Student: What is the target?

Tutor: It is an HTH marR-type domain-containing protein from Nitrosotalea, possibly just one domain of it. The site is mostly helical, with aromatic and methionine side chains bordered by polar residues.

Student: The target sequence is: MIGVGKLVFMHCLLEQGYIIIRKLMVRNQMKRFDYENSVGFIVYSASKMMQKAFDLELRNKTGINLTQSKVIFALYMQSGPTQREIADRIGIESPTLVPIIDKLEADGYVKRKPDAKDRRIKRIYVTHKTDSLWDSMQECVTQIKKISTKDLSEQEIKSALGTVKKITENLTVYLGDSTLPSLKKTRD

The starting minibinder is: MDEKEALRWLKFGLRAALQGSFDPVAVLYYLDEVVELRKKKGTPVTPRELFREVVEEVEAEEE

Structure prediction before any mutation:
Amino acid sequence: MIGVGKLVFMHCLLEQGYIIIRKLMVRNQMKRFDYENSVGFIVYSASKMMQKAFDLELRNKTGINLTQSKVIFALYMQSGPTQREIADRIGIESPTLVPIIDKLEADGYVKRKPDAKDRRIKRIYVTHKTDSLWDSMQECVTQIKKISTKDLSEQEIKSALGTVKKITENLTVYLGDSTLPSLKKTRD
Amino acid sequence: MDEKEALRWLKFGLRAALQGSFDPVAVLYYLDEVVELRKKKGTPVTPRELFREVVEEVEAEEE
């Protein structure tokens, strides 16, 4: 009976160890899936929160919102566009743009002028009041950078930068096209 | 991030805007990155001046 009792006990211990190892491997695999799922969710959520925070800061500092800022940017990209051209540029429906332009004009940021060759066509221009918006928009970015990194150490910020940059690089490789700047190294 | 990389992202954001996929928050962040890098190099530029400069470059490249 000497070896049999010890073998059964050793077999039980091995089975207990195998069960424990298998539970740890299952737990570890589930933990990795949680991290991969959480990373994507958090990156999307952070981007959305940055947009919401900027919109709030912009409204508080300037009285304009993100959609109005898109119109201002479009006017700096092309001088004197029609309302339809602006709507196409910023990706919204022309009827939705009407009250936006009306508000910007009422607030003195833009002016409608008839086209020099066809007075039935209205072209839209920025005014000098928009000059101060650039400084205000820059201040919004600075403030959101300060708010979003509050209580993070330099090492935490550097680590996050490296991690998010690697995620971006992996997706750039997956996309494998020339629409992204990092894929066109030969163009300056 | 170096200036060359930041400029590539800024151009990407402006090309997307030209195609109706405009993200002004991204563009402003990219502008700020380049403005701050230019400041550190001793060749400062305002966000407005940089925006106009890069818009002209993107338009020339797309034509």

How do they meet?

Tutor: Binder helices 2 and 3 cover the target's Phe54, Phe73, Tyr76, Met77 and Trp134, while helix 1 reaches its Leu180 and Pro181. All structures and changes in binding here are computed, and none is confirmed by measurement.

Student: What do Phe12His, Arg48Tyr and Phe51Leu do to the binder?

Tutor: Predicted affinity falls sharply, and the binder cannot be placed reliably. Originally, Phe12 touches the target's Leu180 and Pro181, Arg48 pairs with its Asp131, and Phe51 lies among its Phe73, Tyr76, Met77 and Trp134. Losing aromatic surface and a charge pair together may be too much.

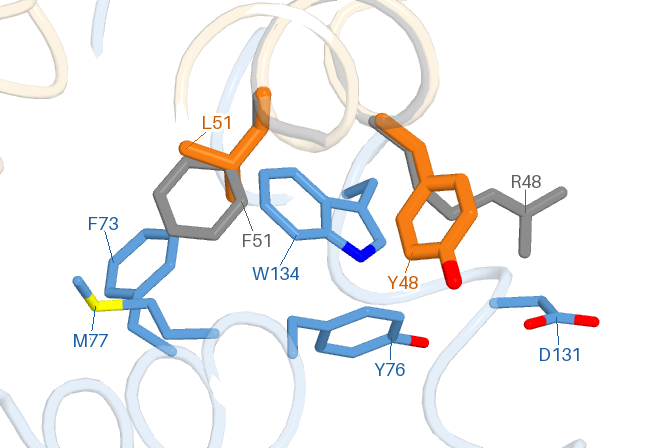
Phe51Leu and Arg48Tyr are overlaid on the earlier pose near Phe73, Asp131 and Trp134, with old side chains gray, new ones orange and target residues blue. Only one of the repeated predictions is pictured each time, with dashes for its possible hydrogen bonds; the discussion ignores those that don't recur across predictions.

Student: What about Phe12Arg, Phe22Leu, Val27Ile and Asp32Gly?

Tutor: Predicted binding is improved, making this the current lead. Arg12 lets go of the target, loop residue Leu22 retains the target's Lys70 and Phe73, and the longer Ile27 reaches Phe73. The pose shifts, the backbones of Gly32 and Leu28 hydrogen-bond to the target's Gln138, and binder Glu33 takes over Asp32's salt bridge with Lys145. Helix 2 may sit better, but no single substitution can claim the credit.

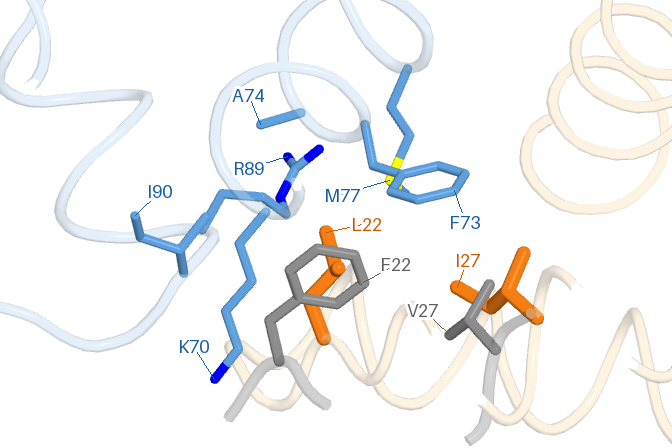
Phe22Leu and Val27Ile are shown with the target's Lys70, Phe73 and Ala74.

Student: And Leu28His, in helix 2?

Tutor: It is expected to reduce affinity greatly. Leu28 nestles among the target's Phe54, Phe73, Met137 and Val141. Histidine adds a hydrogen bond to Gln138 and touches Trp134 but loses Phe54. Burying a polar ring in this greasy patch probably costs more than the bond repays.

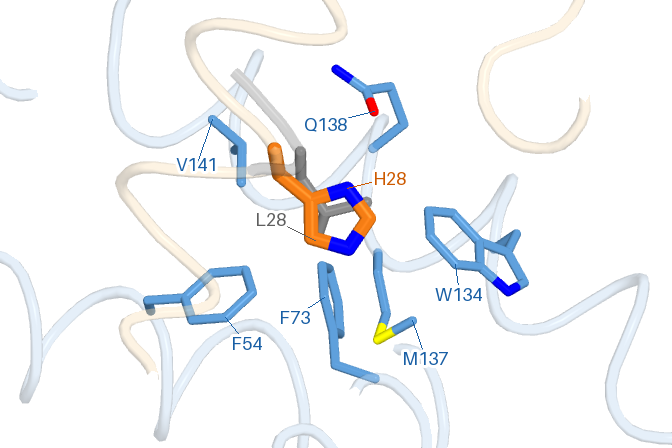
Leu28His is shown with the target's Phe54, Phe73, Met137 and Gln138.

Student: How do Gly20Trp, Pro47His and Arg48Ile fare?

Tutor: Predicted affinity falls. Trp20, in the loop, finds no lasting partner, and His47 touches the target's Gln138 as proline does. Ile48 keeps arginine's neighbors but cannot form its salt bridge with Asp131, a plausible cause, though not an isolated one.

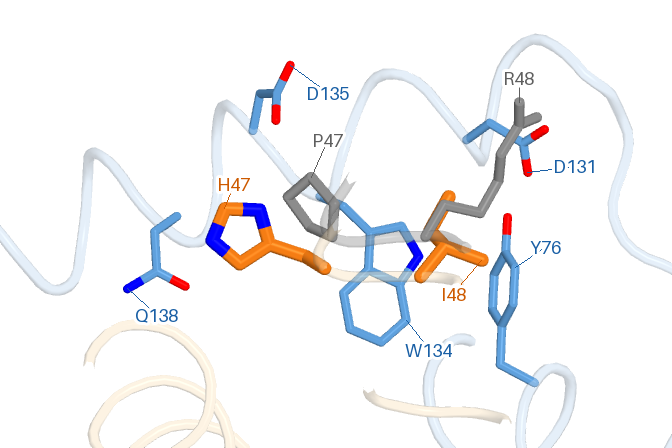
Arg48Ile and Pro47His are shown with the target's Asp131, Trp134 and Gln138.

Student: What happens with Glu59Lys, in helix 3?

Tutor: Predicted affinity rises, and this becomes the current lead. Glutamate only grazes the target's Met77, whereas lysine hydrogen-bonds to its backbone, probably because an amine can donate to a carbonyl. Binder Leu18 also gains a backbone hydrogen bond with the target's Arg89.

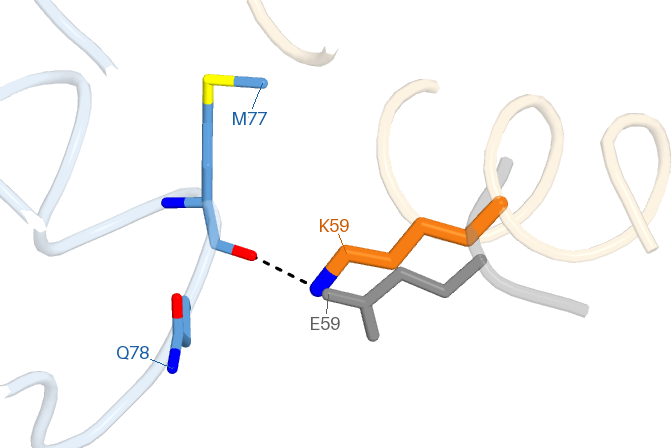
Glu59Lys is shown with the target's Met77 and Gln78.

Student: Suppose we add Val25Leu and Phe51Tyr?

Tutor: The pair is expected to enhance affinity, and both are kept. Leu25 retains valine's contacts with the target's Gln51 and Phe54 and extends to Met50 and Val141. Tyr51 preserves the ring's packing and hydrogen-bonds to the backbone of the target's Phe73. Either could contribute.

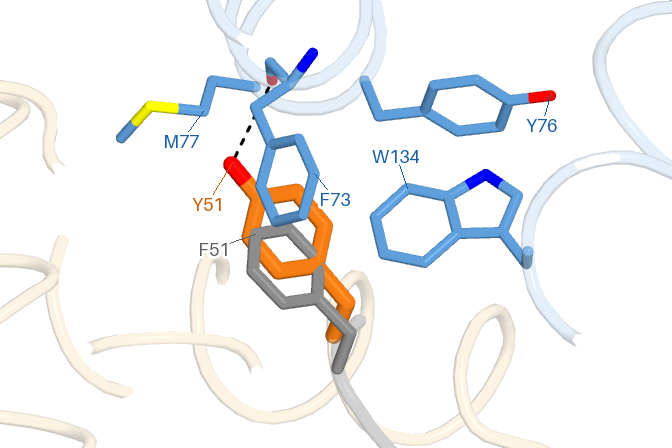
Phe51Tyr is shown with the target's Phe73, Tyr76, Met77 and Trp134.

Student: What of Leu18Phe with Pro47Ala?

Tutor: Predicted binding is essentially unchanged, so the current lead stays. Phe18, in helix 1, adds packing against the target's Arg89, and Ala47 still touches Gln138. Lost contacts with the target's Ser69 and Trp134 elsewhere may offset any gain.

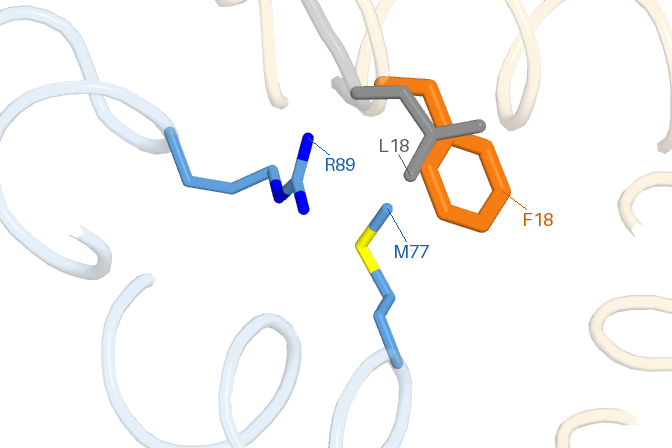
Leu18Phe is shown with the target's Met77 and Arg89.

Student: And Pro47Phe alone?

Tutor: Predicted affinity holds level, and proline stays. The ring reaches beyond the target's Gln138 to Trp134 and Asp135, while binder Pro24 loses Ser69. Extra bulk here apparently buys little.

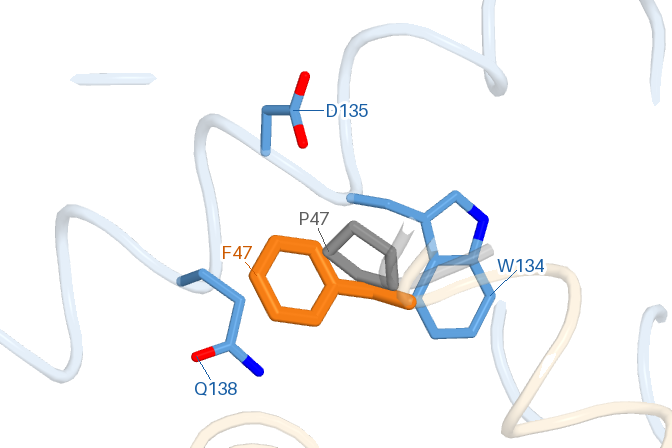
Pro47Phe is shown with the target's Trp134, Asp135 and Gln138.

Student: How about Arg12Tyr, Leu18Phe and Val35Met?

Tutor: Predicted binding improves, and all three enter the current lead. Tyr12 reaches the target's Leu180 and Met35 its Gln138, where their predecessors held nothing, and Phe18 again lies against Arg89. Binder Pro47 gains Trp134 and Asp135. The added packing seems to outweigh losses that include Glu33's salt bridge.

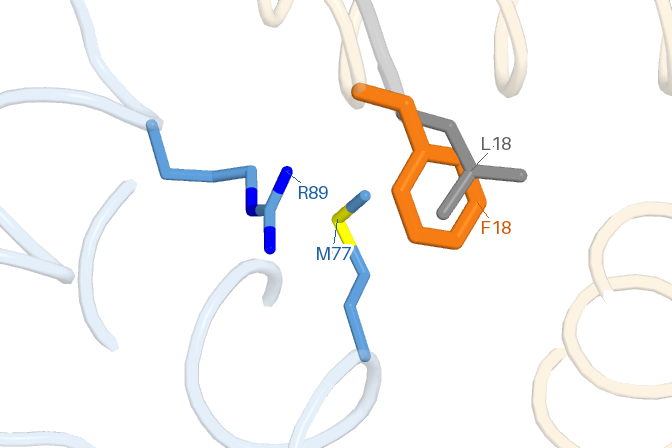
Leu18Phe is shown beside the target's Met77 and Arg89.

Student: What does Ala60Glu do?

Tutor: Predicted binding is about the same, and it is not adopted. Neither side chain engages the target from this spot on helix 3.

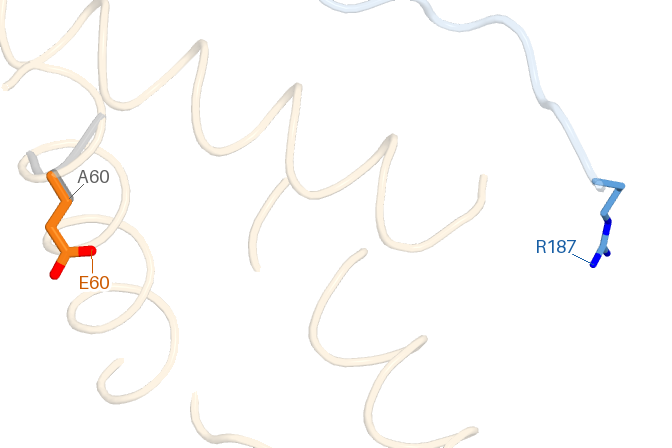
Ala60Glu is shown with the target's Arg187.

Student: And Gly32Asp, Tyr51Leu and Lys59Ile together?

Tutor: Predicted affinity falls steeply. Asp32 pairs with the target's Lys145, but Leu51 keeps only Trp134, and Ile59 loses hold of Met77. The hydrogen bonds to the backbones of Phe73 and Met77 vanish, as does binder Leu28's to Gln138. The salt bridge apparently cannot compensate.

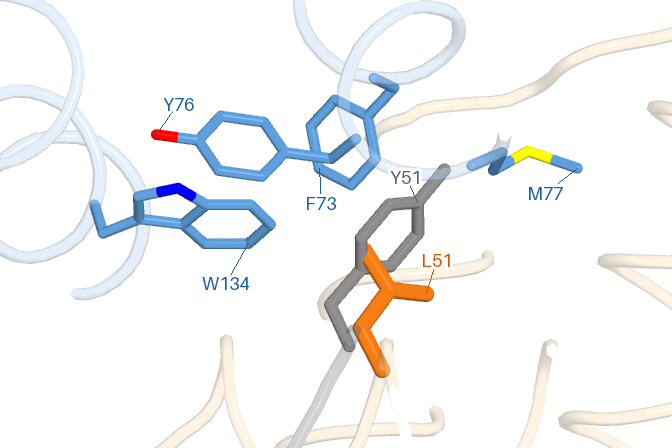
Tyr51Leu is shown with the target's Phe73, Tyr76, Met77 and Trp134.

Student: What about Tyr12Trp?

Tutor: Predicted affinity barely moves, so tyrosine remains. The larger ring touches the target's Pro181 as well as Leu180, suggesting that either aromatic serves this loop.

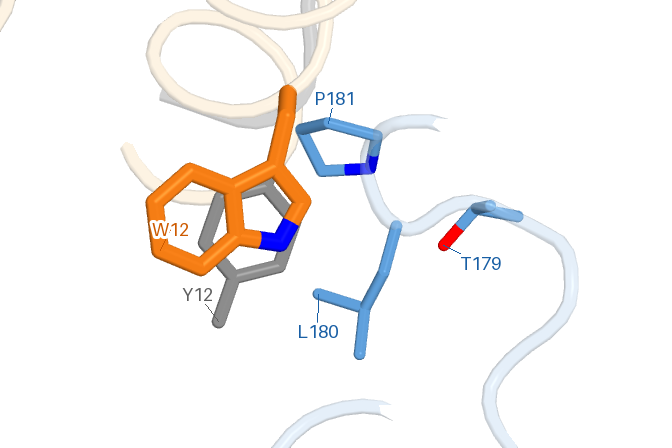
Tyr12Trp is shown with the target's Thr179, Leu180 and Pro181.

Student: And Leu31Met?

Tutor: Predicted binding is effectively unchanged, and the current lead stands. Leucine brushes the target's Trp134 and Gln138, and methionine only Gln138, so this helix 2 position looks peripheral.

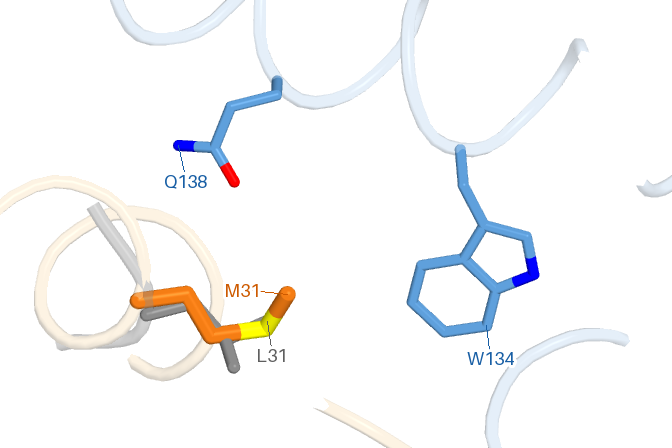
Leu31Met is shown with the target's Trp134 and Gln138.

Student: What follows from Gly20Gln, Tyr29Gln and Tyr51Leu?

Tutor: They are expected to reduce affinity substantially. Gln20 hydrogen-bonds to the backbone of the target's Asp88, but Gln29 gives up tyrosine's packing against Val141 and Lys145. Leu51 loses Met77, Trp134 and the hydrogen bond to Phe73. Every variant with Leu51 so far fares much worse, which suggests a ring is needed, although leucine never appears alone.

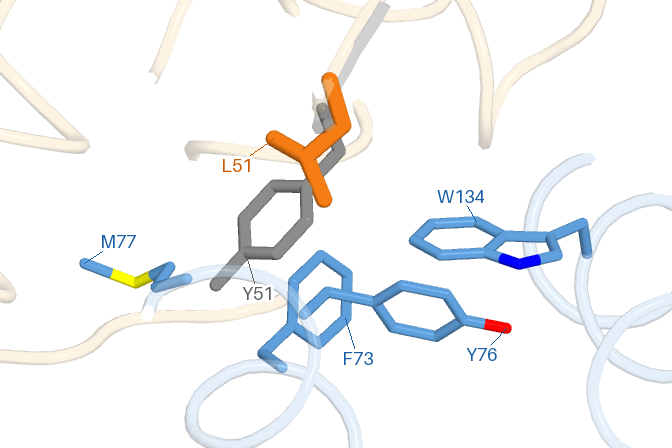
Tyr51Leu is shown among the target's Phe73, Tyr76, Met77 and Trp134.

Student: How does Arg52Ile fare?

Tutor: There is no real change in predicted affinity, and arginine stays. Both helix 3 side chains rest against the target's Tyr76, so the charge seems dispensable.

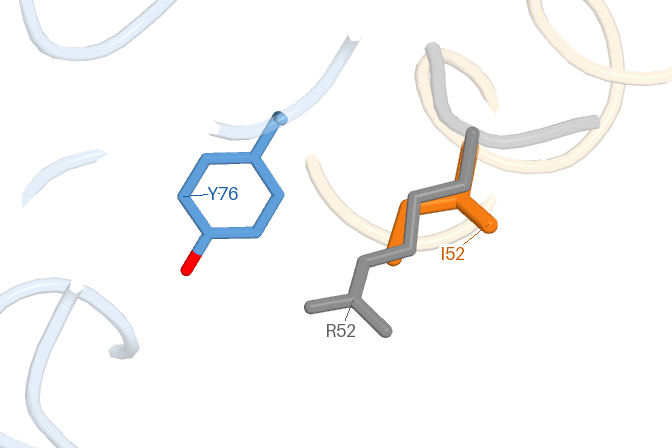
Arg52Ile is shown with the target's Tyr76.

Student: What about Gly13Tyr, Tyr29Thr and Leu31Met?

Tutor: Predicted affinity rises, giving a new current lead. Position 13 stays off the target, Thr29 only skims Val141, and Met31, neutral on its own, skims Gln138. Binder Glu33 regains its salt bridge with Lys145, perhaps because the bulky Tyr29 is gone, while Phe18 loses its packing against Arg89. The contacts explain this gain only partly.

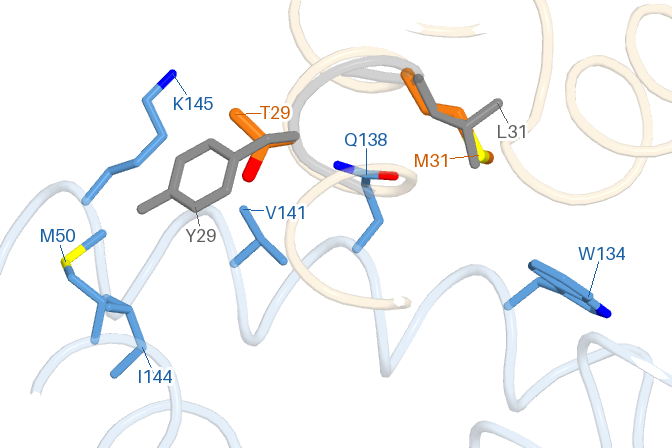
Tyr29Thr and Leu31Met are shown with the target's Gln138, Val141 and Lys145.

Student: And Phe18Trp, Ser21Ala, Leu25Val and Glu33His?

Tutor: Predicted binding is reduced. Trp18 adds packing against the target's Arg89, which Ala21, like serine, hardly reaches. Val25 loses Met50 and Val141, and His33 loses the salt bridge with Lys145. Either loss could be responsible.

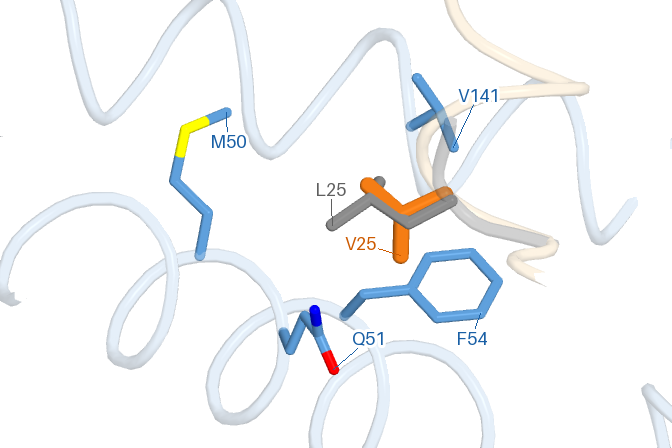
Leu25Val is shown with the target's Met50, Gln51, Phe54 and Val141.

Student: Which design is best overall?

Tutor: It is the lead that adds Gly13Tyr, Tyr29Thr and Leu31Met, with a confidently modelled interface and far better predicted binding than the start.

Its sequence is: MDEKEALRWLKYYLRAAFQGSLDPLAILTYMGEVMELRKKKGTPVTPRELYREVVEEVKAEEE

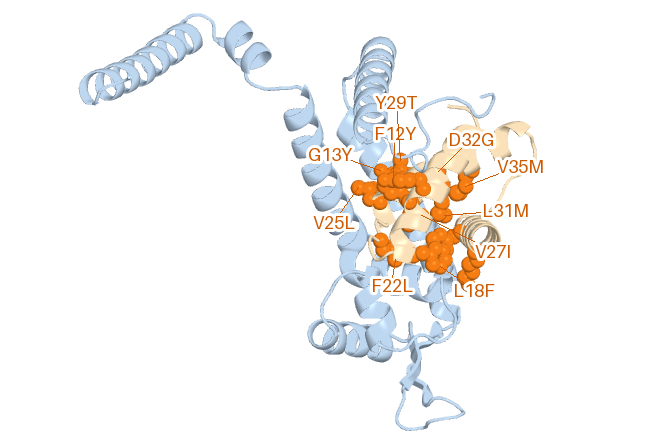
The final complex shows the target in pale blue and the binder in pale orange, with side chains that differ from the start as orange spheres.

Student: So what does this target want from a binder?

Tutor: The predictions favor a nonpolar center, with binder Leu25 and Leu28 against the target's Phe54 and Val141, and Leu22 and Ile27 against its Phe73. They favor an aromatic at binder position 51, where tyrosine can also bond to the target's backbone. Around that center, they favor a donor such as Lys59 for the backbone of Met77, and Arg48 and Glu33 opposite the target's Asp131 and Lys145. Binder positions 31, 47, 52 and 60 look tolerant, and 12 accepts tyrosine or tryptophan. The clearest thing to avoid is histidine at 28. On evidence from combined substitutions, the predictions also disfavor leucine at 51, shortening Leu25 and removing the charge at 48.